# Nanobody mutations at a helical site on an Hpt domain

An arginine flanked by a histidine and a phenylalanine marks the site that this nanobody is modelled to cover on its target, an Hpt domain-containing protein from Pacificibacter.

Target sequence: MINKKHSQTAIEQKLAQTLERTKQRFIVDLNHKIAEIETIQILIQNETERQNALARLAFITHRFSGIAATLGLQSIGDCAAEIEQQIASFIQTPTQLSILSGRIEKLLDLMEDAIVKAL

Starting binder: QVQLQESGGGLVQAGGSLRLSCAASGNTSSIASMGWYRQAPGKEREFVAGIDGDRTFYADSVKGRFTISRDNAKNTVYLQMNSLKPEDTAVYYCAADLPFSARDYWGQGTQVTVSS

Here is the predicted structure of the unmutated complex.
């Protein structure tokens, strides 16, 4: 006979299982975002394409920073937040662009590592 | 599992306006973000605008001319396009992200043609 304590524990276990399945599904789909971000990395080096590509990257990283921590992917979320904040502060110098490119490479590495660990 | 249908495209003279709609159907109970992309012949698909909650994002080439908005009750996103230029000619695609998904869902596209 299940009382309130046992029923609450069963609910918590189901939530944890759902979050883990959701995390695994998210990780499997990261390949699509990796390809998109790799394209952006090329486009930001072209002065005429840079600002449109940065707007697209800000959109992507805003989404990642909002959901990754809930899925236990805190490092991806933190890196995405750094990228979004840098874009919001405007990128005007070659040094700022180089720092951004390094952050993008870090984000890609973290995403690839998550995929490998899930295999 | 989610289907997106764009509408509102067509032929318009330069300086004119169009309003695109993207209606989501299927298992859509909480779409997290939606966006518009476009692809001109022989070019790569490019980002136009996105909306996530109250935050909006615009490509520089459309800032001040295009406005993205969202009706959550209808699971529909809109793109108001003003001061249209011939270089805005493209197939416009809607995309949507579901909560906790890295996979984008795409519509079939709607043609926008701006004559000079």
């Amino acid at each position: 006979m299940i009382n309130k304590k046992h029923s609450q524990t069963a609910i918590e276990q189901k939530l944890a299982q759902t979050l883990e399945r959701t995390k695994q599904r998210f990780i499997v789909d990261l390949n699509h975002k990796i390809a998109e971000i790799e394209t952006i990395q090329i486009l930001i080096q072209n002065e005429t394409e840079r600002q449109n590509a940065l707007a697209r990257l800000a959109f992507i990283t805003h989404r990642f920073s909002g959901i990754a921590a809930t899925l236990g992917l805190q490092s991806i979320g933190d890196c995405a937040a750094e990228i979004e904040q840098q874009i919001a502060s405007f990128i005007q110098t070659p040094t700022q662009l180089s720092i951004l490119s390094g952050r993008i490479e870090k984000l890609l590495d973290l995403m690839e590592d998550a995929i490998v660990k899930a295999l | 599992q989610v289907q997106l249908q764009e509408s509102g495209g067509g032929l318009v003279q330069a300086g004119g306006s169009l309003r695109l709609s993207c209606a989501a159907s299927g298992n859509t109970s909480s779409i997290a973000s939606m966006g518009w992309y476009r692809q001109a012949p022989g070019k790569e698909r490019e980002f136009v605008a996105g909306i996530d909650g109250d935050r909006t994002f615009y490509a520089d080439s459309v800032k001040g001319r295009f406005t993205i908005s969202r009706d959550n009750a209808k699971n529909t996103v809109y793109l108001q396009m003003n001061s249209l230029k011939p270089e805005d000619t493209a197939v416009y695609y809607c995309a949507a992200d579901l909560p906790f998904s890295a996979r984008d869902y795409w519509g079939q596209g709607t043609q926008v043609t701006v004559s000079s």

Numbering runs sequentially along each chain and follows no antibody scheme. The arginine, target R63, faces the binder's CDR3 loop, while CDR2 lies against target F59 and H62. All structures and changes in binding described here are computed, not measured.

## 1. I51->L and A102->V

Binder I51 in CDR2 grazes target F59, and A102 in CDR3 rests on target F26, D29 and L30. Together, the mutations boost predicted binding and are carried forward. L51 remains peripheral, while V102 contacts target F26, D29, K33 and F64. Valine plausibly fills this recess better, although neither mutation is tested alone.

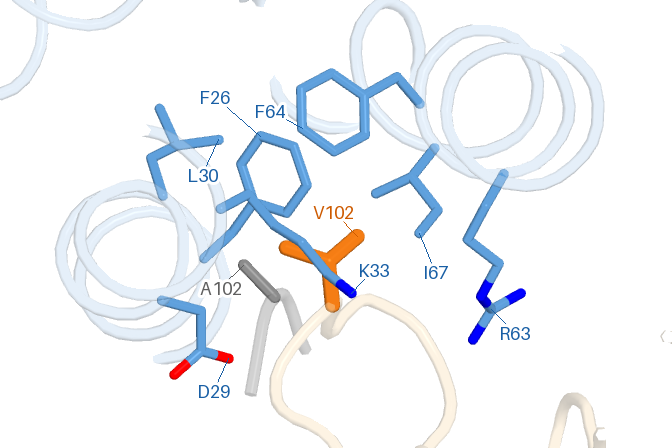
A102->V beside target F26, D29, K33 and F64, with the old side chain gray, the new one orange and target residues blue. Here and below, any dashes link polar atoms that lie close in one sampled model; only those that persist from model to model count as bonds in the text.

## 2. R55->L

Binder R55 in CDR2 lies against target H62 and forms a salt bridge with target E84. Following R55->L, the modelled complex shows severely impaired binding. Leucine still reaches the histidine but cannot pair with the glutamate, suggesting that the charge matters.

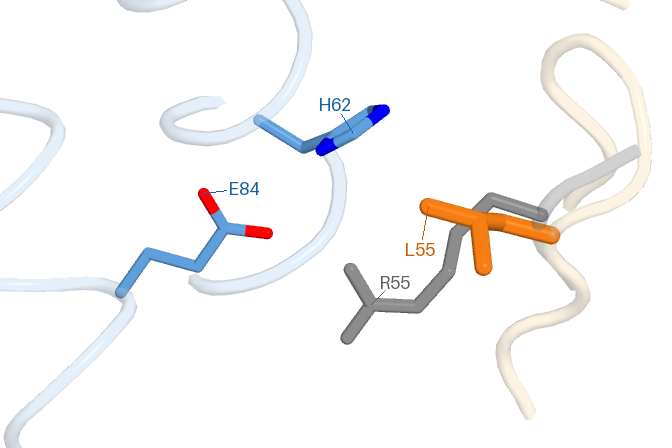
R55->L with target H62 and E84.

## 3. G50->F

Binder G50 in CDR2 makes only glancing contact with target F59. Scoring G50->F suggests much poorer binding. The new ring packs against that phenylalanine. Elsewhere, binder D104 gains a salt bridge to target R56, and binder V102 trades packing on target F26 for a backbone hydrogen bond to K33. The added bulk may shift how the nanobody sits.

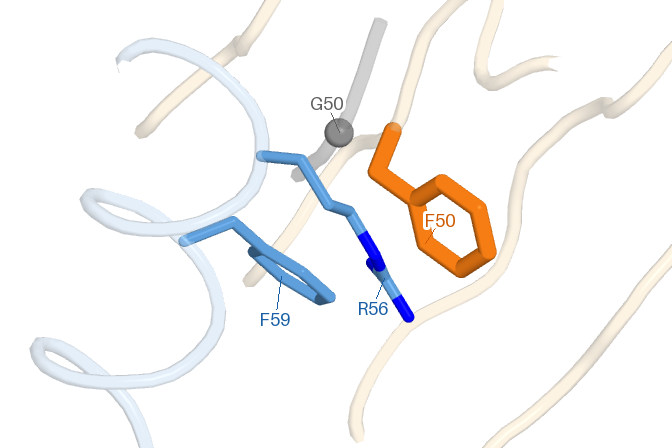
G50->F with target R56 and F59.

## 4. F100->E

Binder F100 in CDR3 covers target T22, I67, T70 and L71. The F100->E form is predicted to perform worse than the best design so far. Glutamate keeps only the contact with target T22, probably because a carboxylate suits this largely nonpolar patch poorly.

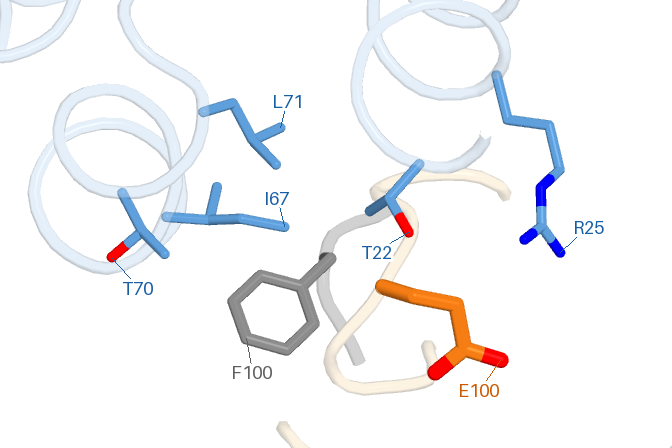
F100->E with target T22, I67, T70 and L71.

## 5. L98->V

Binder L98 in CDR3 makes a backbone hydrogen bond to target R63. In essence, L98->V sharply reduces predicted binding. The complex cannot be modelled reliably, so no contacts are available to explain the loss.

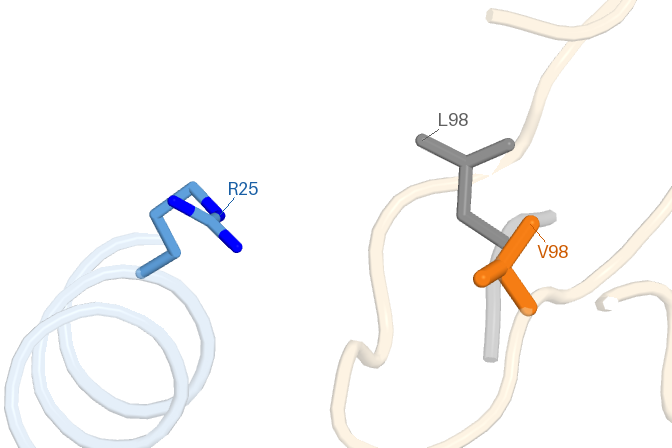
L98->V with target R25.

## 6. Y58->L and V102->N

Binder Y58 in CDR2 brushes target A55, while binder V102 sits among target F26, D29, K33 and F64. With both mutations, the complex shows greatly weakened computed binding. L58 stays marginal. N102 hydrogen-bonds to the backbone of target F26 but loses F64, and binder S61 gains a hydrogen bond to target N52. A polar amide may be costly in this partly aromatic recess, though Y58->L could also contribute.

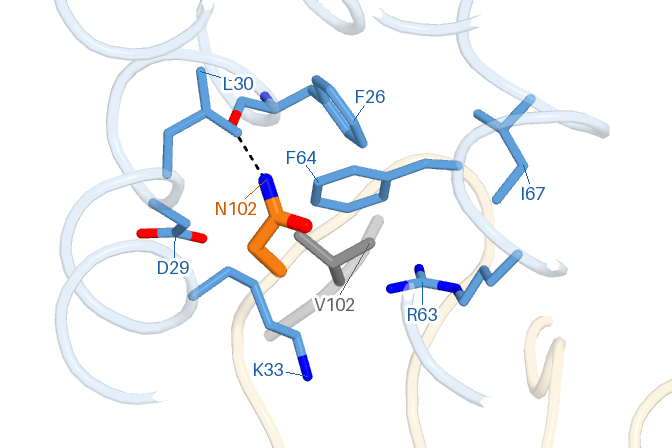
V102->N with target F26, D29, K33 and F64.

## 7. P99->W

Binder P99 in CDR3 scarcely meets target R63. Scoring P99->W points to far poorer binding. Despite its size, tryptophan only skims target R63 and I67. The contacts do not explain the result; proline may help shape the loop.

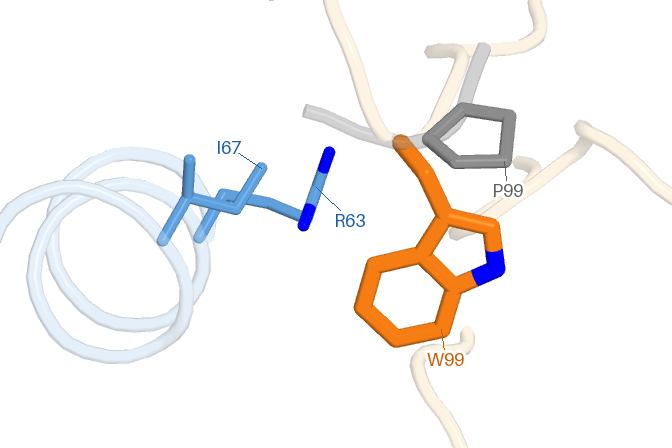
P99->W with target R63 and I67.

## 8. S101->E

Binder S101 in CDR3 hydrogen-bonds to target D29 and makes a backbone hydrogen bond to target R63. The S101->E form is expected to fare far worse than the best design so far. E101 keeps the backbone bond and gains a salt bridge to target R25, while binder S61 bonds to target N52. Replacing the hydrogen bond to target D29 with a nearby like charge probably outweighs these gains.

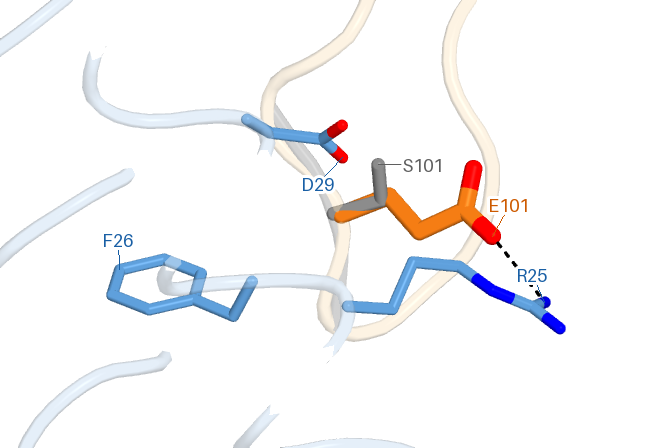
S101->E with target R25, F26 and D29.

## 9. S101->D

Binder S101, the partner of target D29 and R63, now becomes aspartate. The effect is a large reduction in predicted binding. No dependable placement emerges, but repulsion from target D29 would fit the results for both acidic replacements.

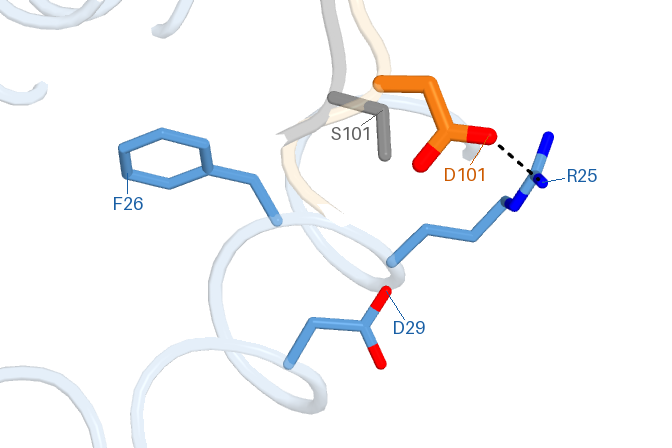
S101->D with target R25, F26 and D29.

## 10. D97->T

Binder D97 in CDR3 forms a salt bridge with target R63. Following D97->T, the modelled complex shows improved binding, and the mutation is kept. Threonine hydrogen-bonds to the arginine instead, and binder V102 gains contact with target L30. A small neutral residue may let the loop settle more favorably than the salt bridge allows.

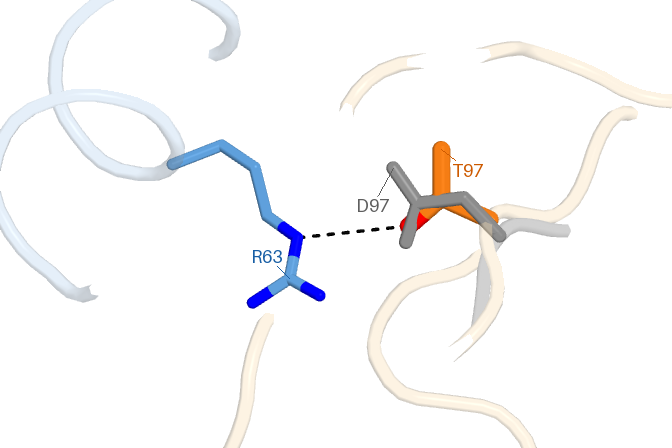
D97->T with target R63.

## 11. D54->S

Binder D54 in CDR2 has no persistent contact with the target. Scoring D54->S suggests roughly unchanged binding, and aspartate is retained. Serine finds no steady partner either, consistent with a position outside the interface.

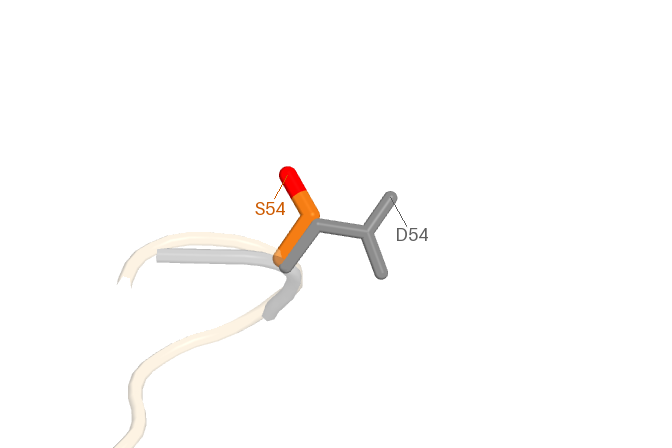
D54->S, with no target residue near enough to draw.

## 12. S33->T

Binder S33 in CDR1 rests against target F59. The S33->T form is predicted to outperform the best design so far and takes its place. Threonine contacts both target F59 and R63, although binder T97 loses its hydrogen bond to the arginine. The extra methyl group probably tightens local packing.

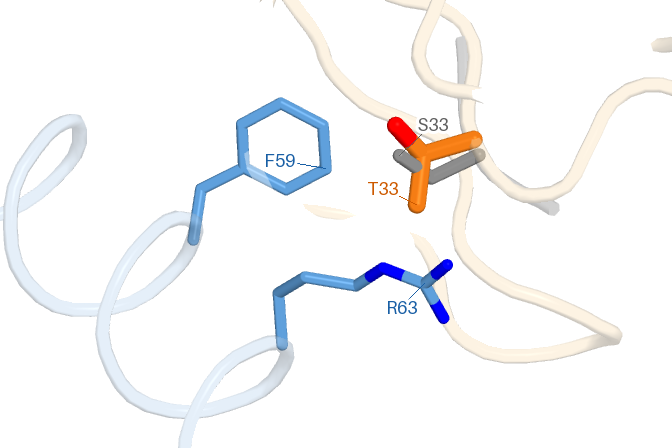
S33->T with target F59 and R63.

## 13. L98->V and P99->M

Binder L98 has a backbone hydrogen bond to target R63, which binder P99 touches lightly. The paired mutations reduce predicted binding. V98 and M99 preserve those contacts, but binder T33 leaves target R63. In the framework, binder D60 meets target Q51 and replaces binder F47 in backbone bonding to target N52. An altered loop shape would fit designs 5 and 7 too, though the shares of the two mutations remain unresolved.

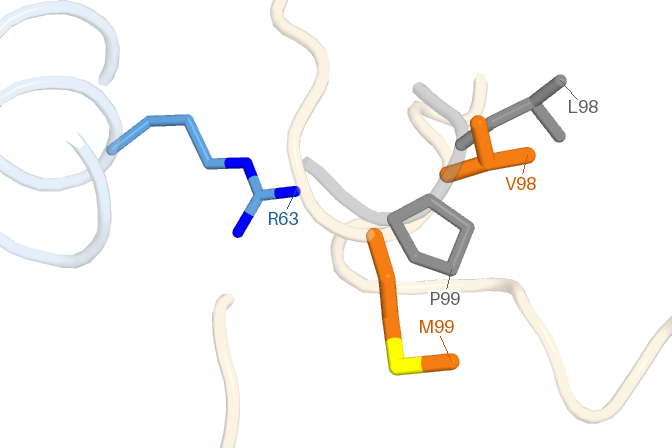
L98->V and P99->M with target R63.

## 14. V102->L

Binder V102 nestles against target F26, D29, L30, K33 and F64. Following V102->L, the complex shows impaired computed binding. Leucine keeps these neighbors and adds a backbone hydrogen bond to target D29, but binder R103 loses that aspartate, and framework contacts rearrange around target Q51 and N52. The recess may be too small to take leucine without displacing the binder.

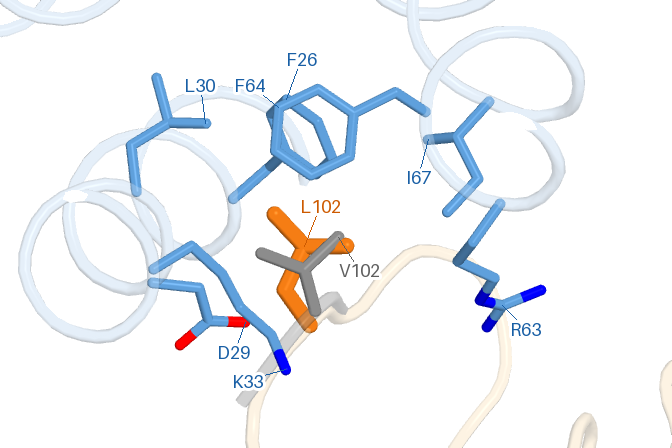
V102->L with target F26, D29, L30, K33 and F64.

## 15. T97->Y and R103->Q

In CDR3, binder T97 now just grazes target R63, and binder R103 lies along target D29 and H32. Scoring the pair suggests much poorer binding. Y97 packs against target F59 and R63, while Q103 gains a backbone hydrogen bond to target D29 but loses H32. Binder Y37 leaves target R56, and contacts near target N52 rearrange. Crowding by tyrosine, loss of positive charge beside the aspartate, or both could be responsible.

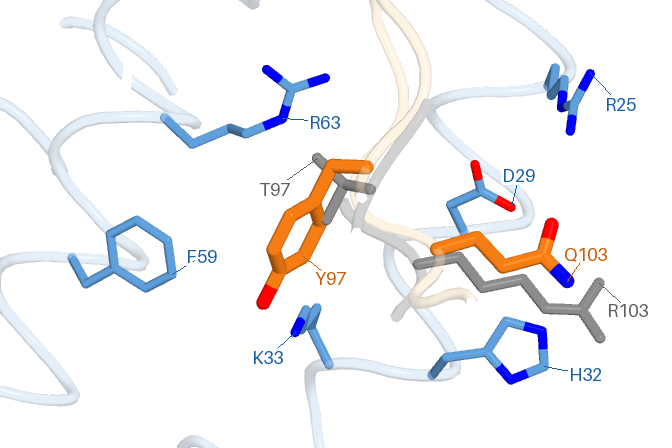
T97->Y and R103->Q with target D29, H32, F59 and R63.

## 16. D52->G

Binder D52 in CDR2 leans on target H62. The D52->G form is predicted to fall far below the best design so far. Glycine makes a backbone hydrogen bond to the histidine, but binder Y37 loses target R56 and framework contacts again shift near target N52. Removing the side chain may both sacrifice packing and loosen CDR2.

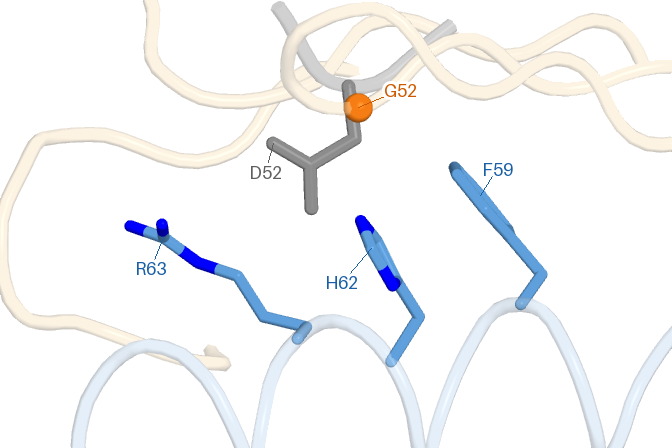
D52->G with target F59, H62 and R63.

## 17. F57->S

Binder F57 in CDR2 spans target A58, F59 and H62. Put simply, F57->S lowers predicted binding. Serine hardly reaches target F59, so lost aromatic packing is the likely cause.

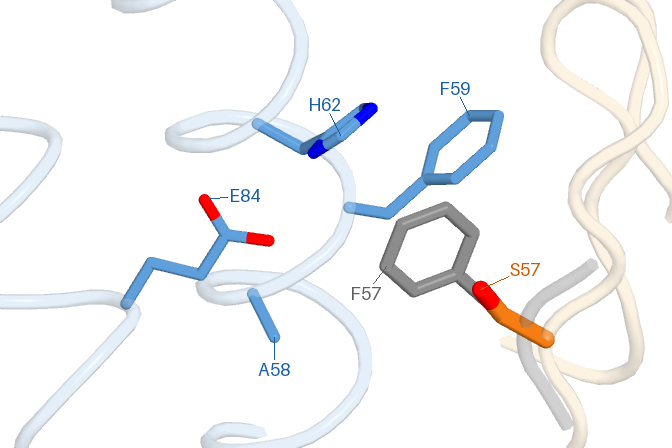
F57->S with target A58, F59 and H62.

## The final design and what the target favors

The best design overall comes from design 12 and carries S33->T, I51->L, D97->T and A102->V. It is predicted to bind far better than the starting nanobody, and its interface is modelled with confidence.

Final binder: QVQLQESGGGLVQAGGSLRLSCAASGNTSSIATMGWYRQAPGKEREFVAGLDGDRTFYADSVKGRFTISRDNAKNTVYLQMNSLKPEDTAVYYCAATLPFSVRDYWGQGTQVTVSS

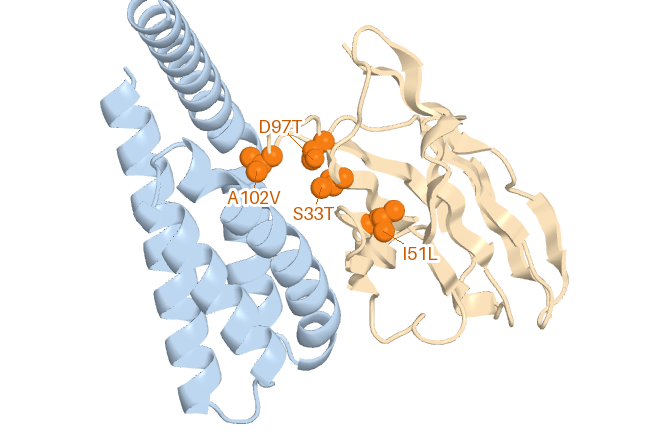
The whole final complex, with the target pale blue, the binder pale orange and side chains that differ from the start as orange spheres.

Around target F59, H62 and R63, the predictions favor modest packing additions and small neutral side chains, with threonine at binder positions 33 and 97. They also favor keeping the binder's aromatic F57, the D52 side chain against target H62, and the positive R55 opposite target E84. Binder framework residues Y37 and F47 rest on target R56 but are not varied.

Along CDR3, the predictions favor retaining L98 and P99, a hydrophobic ring at 100, and a small hydrogen-bond donor at 101 facing target D29. Position 102 appears best suited to a valine-sized nonpolar residue between target F26 and F64, followed by binder R103 beside target D29 and H32 and the unvaried binder D104 paired with target K33.

The changes to avoid, by these predictions, are acids at binder positions 100 and 101, a bulky ring at 50, extra length at 102, and stripping away the CDR2 side chains that meet the target. An added hydrogen bond or salt bridge is not enough to improve predicted binding when size or neighboring charge is mismatched.